Designing a minibinder for a plant RNA methyltransferase

A glutamine, able both to donate and to accept hydrogen bonds, sits on a strand of this green-plant RNA methyltransferase, with a proline-bearing loop and a lysine-bearing helix nearby. A 73-residue minibinder meets this site with two helices and a loop. All structures and binding effects here are computed, not measured.

Target: MSGQRCLCHNFNASVTIPPAGHGPFVRALVQLITVSKENSKGATLFADELLEKVQRYAPVQSINIKPNPRNSPDPAVQRETEGEKVLKALDSRDLVVVLDERGSELKSEDLAKLVAAAGDEGRPIAFCIGGPYGHSDAVRGRADRMIRLSSMVLNHQVAVVVLLEQVYRAWTILRGVPYHH

Starting binder: MSRRGLRPTPEERREILREALRNLRAVRMMGGIGPAGRAFFLRMVRKQARVAYDIEDEEDQQAIAEEAWRLLQ

Structure prediction before any mutation:
């Protein structure tokens, strides 16, 4: 296929520059980094529906890490080896948001501010949801923010759904679009 | 754990492709099917291979990513 055009070479006529109201200047990459076994069919479908809604506003990359890569019975080894892979997914310039039950609760407006800050700085924003035994010390030490979605315990699949819903809501706040319940 | 000398399995390739499909919309936002969109897609798949499957050989990562790109066209 000859004739593929470089964006820099075809500055004003490029069809690769979207003219939409979702301007590229606010479209920081959202990374979703999860540590989980295979999800149920229902949870996958719901998460995919929410993912599509978020992707109206921002590119999303999802990376899932299988729990317990060394097949160890020791929870500490599980946390540590899972954490090594989580850190491997992260870049030094990422704005890292770790979901942890010890984290701060945020209002929807506060999450919108985090998303906006990442976009204004051109930094990917990475949300990390850990495995059954939580995050390693190294992952928590990397976090720019530690948050929790609820004072109630959420299972992993529900936490992913809630996170995606809240990221979608954050974008509707940033764009001034009414959020429908 | 090192995978030096080990080639990615067919099952690993299929899983990587399935995960890449979940991210397809991000490719369109980063430049569609043009050079920028392709570059973003290849980087995305290479990262999945490296992080989730411990595929450290860059030639293997690139081959998987290019295979995934061809299959999604």
């Amino acid at each position: 296929m000859s004739g593929q055009r470089c964006l820099c070479h075809n500055f004003n006529a490029s069809v690769t520059i979207p003219p939409a109201g979702h301007g590229p200047f606010v479209r920081a990459l959202v990374q979703l980094i999860t540590v989980s076994k295979e999800n149920s069919k229902g949870a996958t479908l719901f998460a995919d529906e929410l993912l599509e809604k978020v992707q109206r506003y921002a590119p999303v990359q999802s990376i899932n890490i299988k729990p317990n890569p060394r097949n160890s019975p020791d929870p500490a080894v599980q946390r540590e080896t899972e954490g090594e892979k989580v850190l491997k997914a992260l870049d030094s310039r990422d704005l890292v948001v770790v979901l942890d039950e010890r984290g701060s609760e945020l209002k929807s407006e506060d999450l919108a501010k985090l998303v906006a800050a990442a976009g204004d700085e051109g930094r990917p924003i990475a949300f990390c949801i850990g495995g059954p035994y939580g995050h390693s010390d190294a992952v928590r030490g990397r976090a720019d923010r530690m948050i929790r979605l609820s004072s109630m315990v959420l299972n992993h699949q529900v936490a992913v759904v809630v996170l995606l819903e809240q990221v979608y809501r954050a974008w509707t706040i940033l764009r001034g679009v009414p959020y429908h319940h | 754990m090192s995978r030096r000398g080990l080639r990615p399995t067919p099952e690993e390739r299929r899983e990587i492709l399935r995960e890449a499909l979940r991210n397809l919309r991000a490719v369109r936002m980063m430049g569609g099917i043009g050079p920028a969109g392709r570059a973003f897609f290849l980087r995305m798949v290479r990262k999945q291979a490296r992080v989730a499957y411990d595929i450290e050989d860059e030639e293997d990562q690139q081959a998987i990513a290019e295979e995934a790109w061809r299959l999604l066209q």

Each candidate is compared with the parent sequence, the best design so far. Substitutions are always in the binder.

Does N23A/M30Y/P35F/A52N leave binding intact? Prediction: Yes, essentially untouched, and the parent stays. In the first helix, Ala23 gives up contacts with target Gln61 and Ser62, while Tyr30 leaves target Pro59 and only grazes Gln55. In the second, position 35 still has no steady partner, and Asn52 trades a hydrogen bond with target Lys85 for one to the Asn64 backbone. The binder docks differently, so these swaps may not be neutral in the original pose.

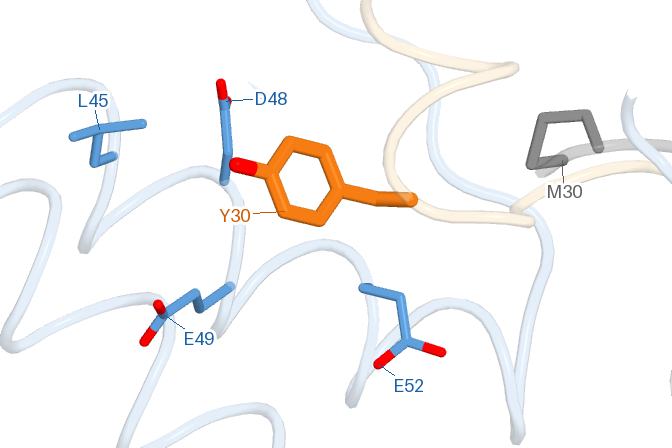
M30Y near target Leu45, Asp48, Glu49 and Glu52, with the old binder overlaid on the new pose, the old side chain gray, the new one orange and target residues blue. In every panel, a dashed line is a polar contact in that particular model; the description keeps to bonds found in a majority of the models.

What does A26I/M30W/M44L/D54L do to binding? Prediction: It impairs binding severely. No reliable pose emerges. In the parent, Ala26 and Met30 rest on target Pro59, Met44 lies against Gln61, and loop residue Asp54 pairs with Lys85 and Lys88. Crowding at the proline or loss of the salt bridges could be responsible.

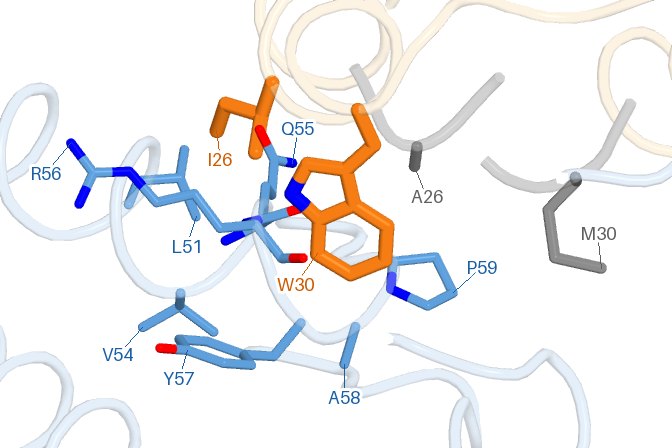
M30W and A26I overlaid on the parent's pose, near target Gln55, Tyr57 and Pro59.

Is the effect of R22H/N23R/Q48W/V51F on affinity positive, negative or null? Prediction: Strongly negative. The binder finds no dependable placement. Its Arg22 had paired with target Asp48, Asn23 and Gln48 lay along the target's strand, and Val51 nestled against Ile65, Lys88 and Ala89. The larger side chains may not fit, though none is tested alone.

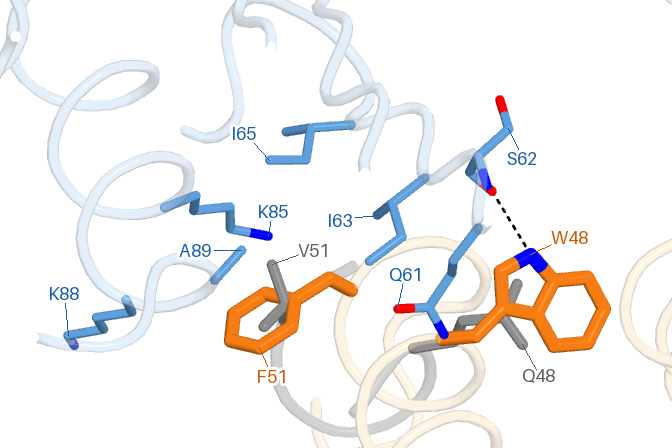
V51F and Q48W beside target Gln61, Ile63, Ile65 and Ala89.

What happens to binding if we introduce V51Y? Prediction: Binding decreases. Tyrosine still touches target Lys88 and Ala89 but loses Ile65. The pose shifts, and binder Asp54 and Glu56 both lose their salt bridges to Lys88. The ring is probably too large for the space valine fills.

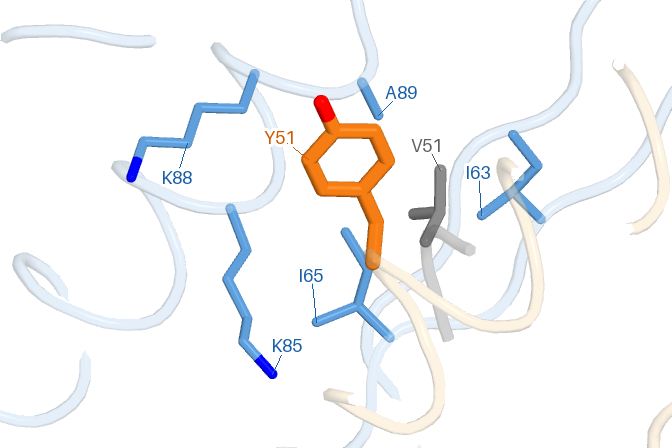
V51Y among target Ile63, Ile65, Lys88 and Ala89.

Will V51E let the binder engage the target more strongly? Prediction: No, far less strongly. The model cannot settle on a pose. Although target lysines are close, valine's contacts with Ile65 and Ala89 are nonpolar, and stripping water from a carboxylate to put it there is likely costly.

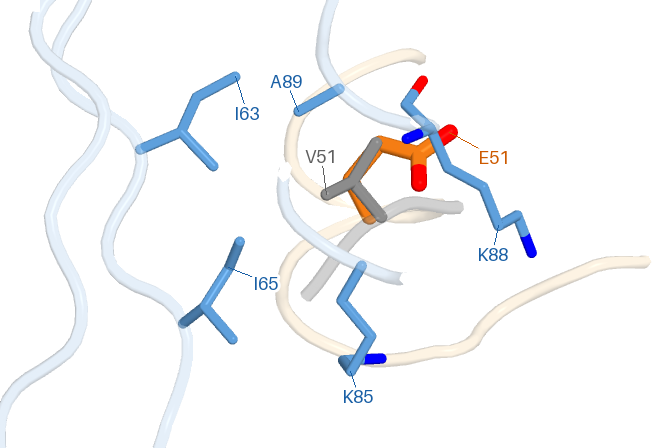
V51E with target Ile65, Lys85, Lys88 and Ala89.

What does M29Q/M44F/K47R/A52T do to affinity for the target? Prediction: Lowers it. Binder Met29 had spread across target Arg27, Gln55, Tyr57, Ala58 and Pro59. In a shifted pose, glutamine keeps just Pro59 and a hydrogen bond to the Gln55 backbone. Phe44 stays on target Gln61 without the backbone hydrogen bond, Arg47 reproduces the lysine's contacts, and Thr52 bonds to the Asn64 backbone instead of Lys85. Reduced packing at position 29 is a plausible cause.

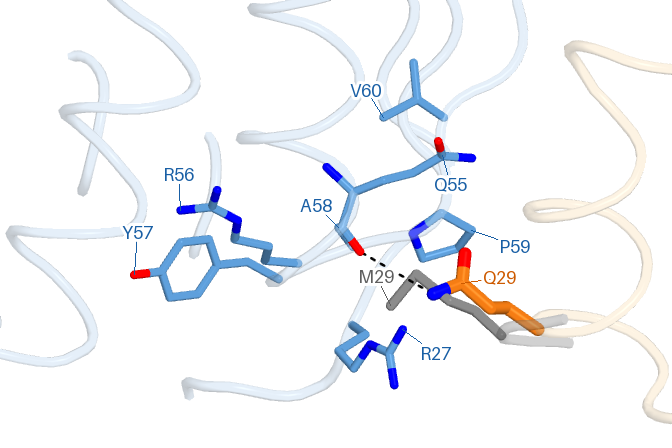
M29Q near target Arg27, Gln55, Tyr57 and Pro59.

Does R22I/M29K/M44Y/E56F leave binding intact? Prediction: No, it greatly impairs binding. The docking becomes uncertain. The candidate removes the charges that paired with target Asp48 and Lys88, enlarges the residue against Gln61, and brings a positive charge toward Arg27. Their separate effects cannot be told apart.

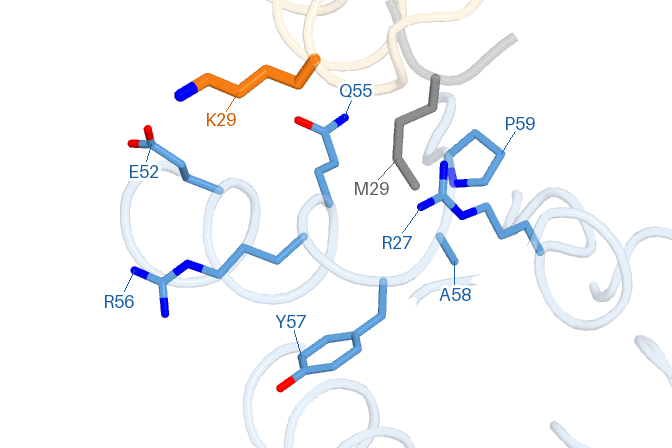
M29K overlaid on the parent's pose, near target Arg27, Tyr57 and Pro59.

How does N23T/M29E/K47F/A52Y affect binding? Prediction: It weakens binding sharply. No credible complex results. Phenylalanine cannot make binder Lys47's hydrogen bonds to target Gln31 and the Ala89 backbone, and glutamate seems a poor match for Met29's broad packing. Positions 23 and 52, which bonded to target Ser62 and Lys85, also change shape.

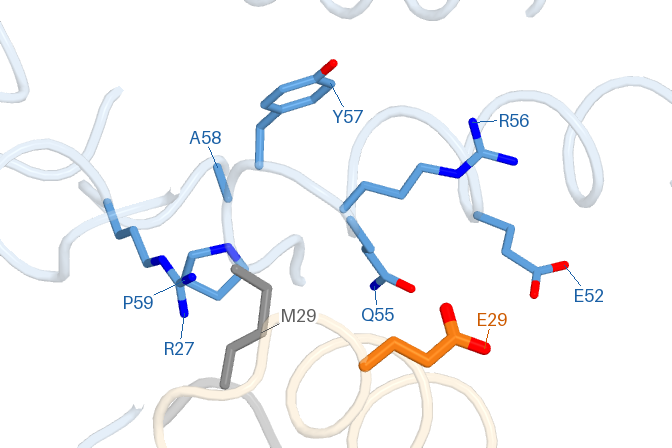
M29E overlaid on the parent's pose, beside target Gln55, Ala58 and Pro59.

Is the effect of R22Q on affinity positive, negative or null? Prediction: Positive. This candidate becomes the parent sequence. The salt bridge to target Asp48 disappears, and Gln22 has no steady partner. As the pose shifts, binder Val51 gains packing on target Lys85 and Asn23 loses packing on Gln61. These contacts do not readily explain the gain, but the salt bridge appears dispensable.

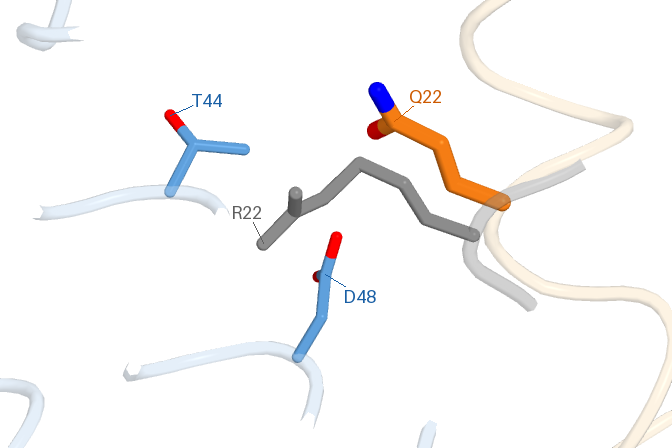
R22Q near target Thr44 and Asp48.

What happens to binding with M1E/A26E/F40L/Q48A? Prediction: Binding drops steeply. The pose is left unresolved. Binder Met1 had no steady contact, Phe40 leaned on target Leu29, and Gln48 brushed Ser62 and Ile63. Replacing the small Ala26 with a charged residue against target Pro59 is one suspect.

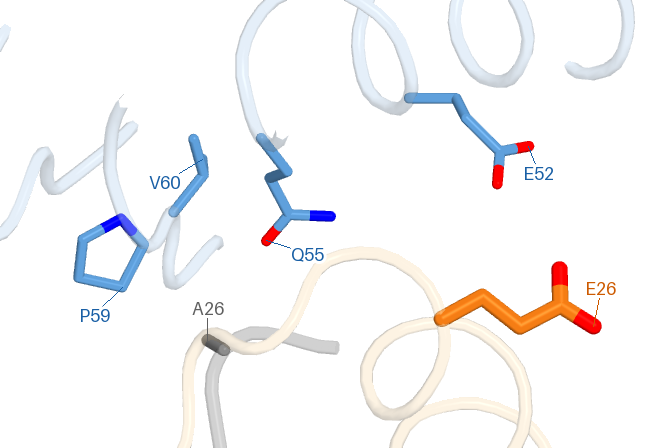
A26E overlaid on the parent's pose, near target Gln55, Pro59 and Val60.

Will A26D/K47M/A52K/E56R let the binder engage the target more strongly? Prediction: No, much less strongly. No trustworthy pose is found. Position 26 again brings an acid to target Pro59, and Met47 cannot keep the lysine's hydrogen bonds or its salt bridge, in this parent, to target Asp91. Binder Lys52 and Arg56 may also be repelled by target Lys85 and Lys88.

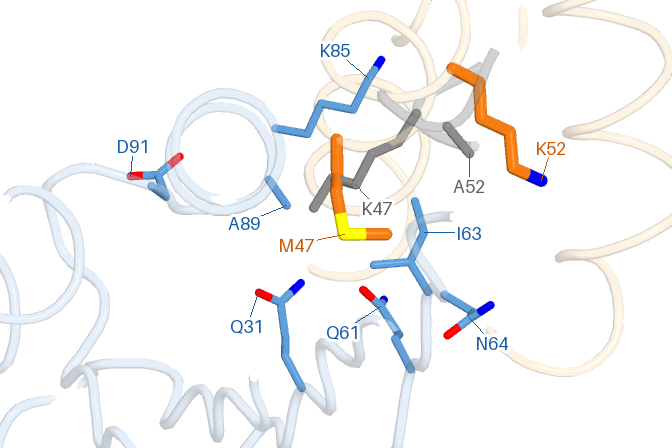
K47M and A52K with target Gln31, Asn64, Lys85 and Asp91.

What does R25L/M44R/A52V/E56N do to affinity? Prediction: Lowers it greatly. In a shifted pose, Leu25 still touches target Glu52 and Gln55 but loses the salt bridge to Glu52, and Asn56 reduces the salt bridge with Lys88 to a hydrogen bond. Arg44 stays on target Gln61 and adds a bond to the Ser62 backbone, while Val52 makes only glancing contact. The lost charge pairs may outweigh the new bond.

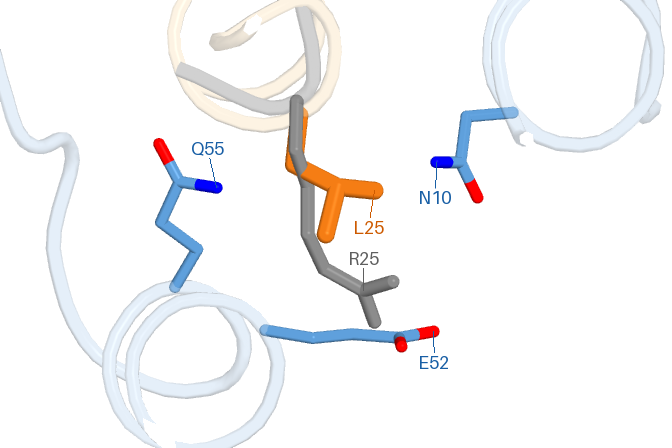
R25L near target Glu52 and Gln55, with the old binder overlaid on the new pose.

Does F40R/M44L/A52S/E56D leave binding intact? Prediction: Yes, and it improves it greatly. All four substitutions pass into the parent sequence. Leu44 packs on target Gln61 and bonds to it through its own backbone, and Ser52 bonds to the Asn64 backbone. Arg40 leaves target Leu29, and Asp56 only skims Lys88. Binder Gln22 now lies on target Val60 and Gln61 and takes over Asn23's bond to the Ser62 backbone, while Val51 loses Lys85. A better fit along the strand may explain the gain, but no single substitution can claim it.

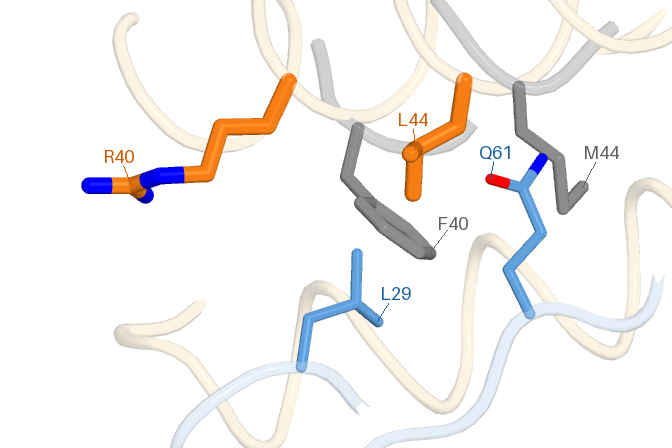
M44L and F40R beside target Leu29 and Gln61.

What does L44N do to binding? Prediction: It impairs binding badly. Asparagine hydrogen-bonds to target Gln61 but loses leucine's packing and backbone bond. The pose shifts and binder Gln22 leaves the strand. New contacts from binder Glu15 to target Lys66, Asn23 to Ser62 and Ala26 to Val60 do not compensate. Although the two side chains are similar in size, leucine's nonpolar surface seems to matter here.

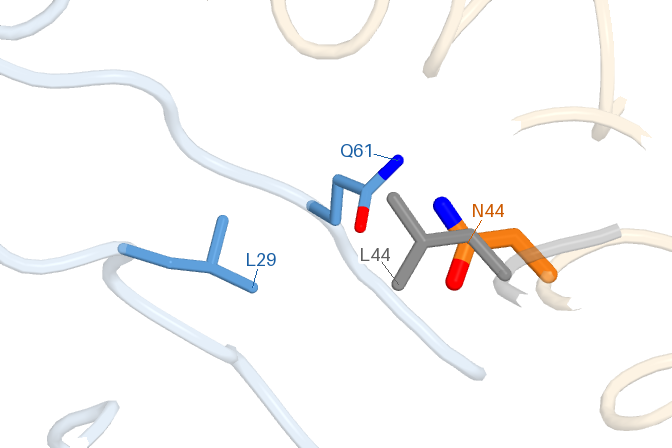
L44N with target Leu29 and Gln61.

Is the effect of R25K/M30E/V51I/D54T on affinity positive, negative or null? Prediction: Negative. Lys25 keeps the salt bridge to target Glu52 but loses Gln55, and Glu30 still touches Leu29 and Pro59. Ile51 exchanges target Ile63 for Lys85, and Thr54 offers Lys85 a hydrogen bond in place of a salt bridge. The pose shifts and binder Gln22 again leaves the strand, suggesting that even modest changes can unsettle this fit.

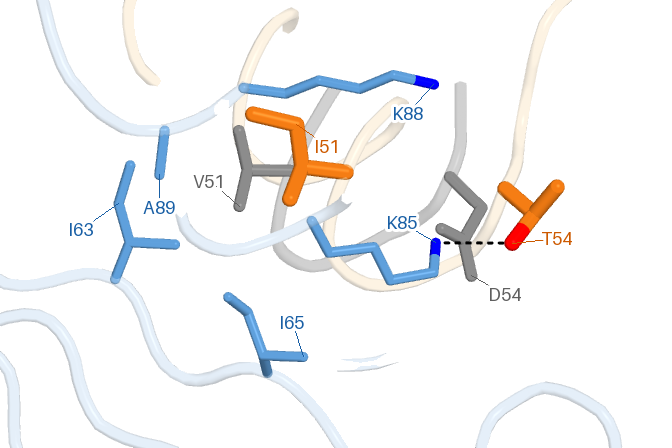
V51I and D54T among target Ile63, Ile65, Lys85 and Lys88.

The best design carries R22Q/F40R/M44L/A52S/E56D. It is predicted to bind far better than the start, with a confidently modelled interface.

Final binder: MSRRGLRPTPEERREILREALQNLRAVRMMGGIGPAGRARFLRLVRKQARVSYDIDDEEDQQAIAEEAWRLLQ

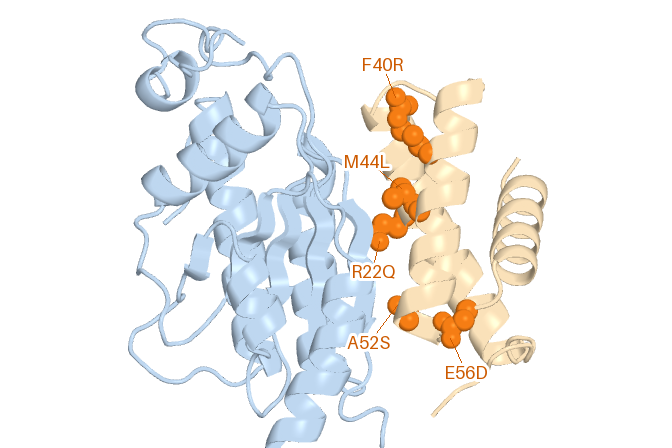
The final complex, with the target pale blue, the binder pale orange and side chains that differ from the start shown as orange spheres.

The predictions favor a binder that fits closely along the target's strand from Val60 to Ile65. Single substitutions give the clearest guidance: glutamine over arginine at binder position 22, nonpolar leucine over asparagine at 44 against target Gln61, and compact valine at 51 against Ile63, Ile65, Lys88 and Ala89. Binder Asn23, Gln48 and Ser52 add hydrogen bonds along the strand.

Less certainly, since the evidence comes from combined substitutions, the predictions favor small Ala26 and flexible, nonpolar Met29 around target Pro59. They also favor a long, basic residue at 47 reaching target Ala89, Arg25 opposite target Glu52, and Asp54 opposite target Lys85. They argue against a ring or an acid at 51, a charge at 26 or 29, and trading nonpolar packing for an extra hydrogen bond.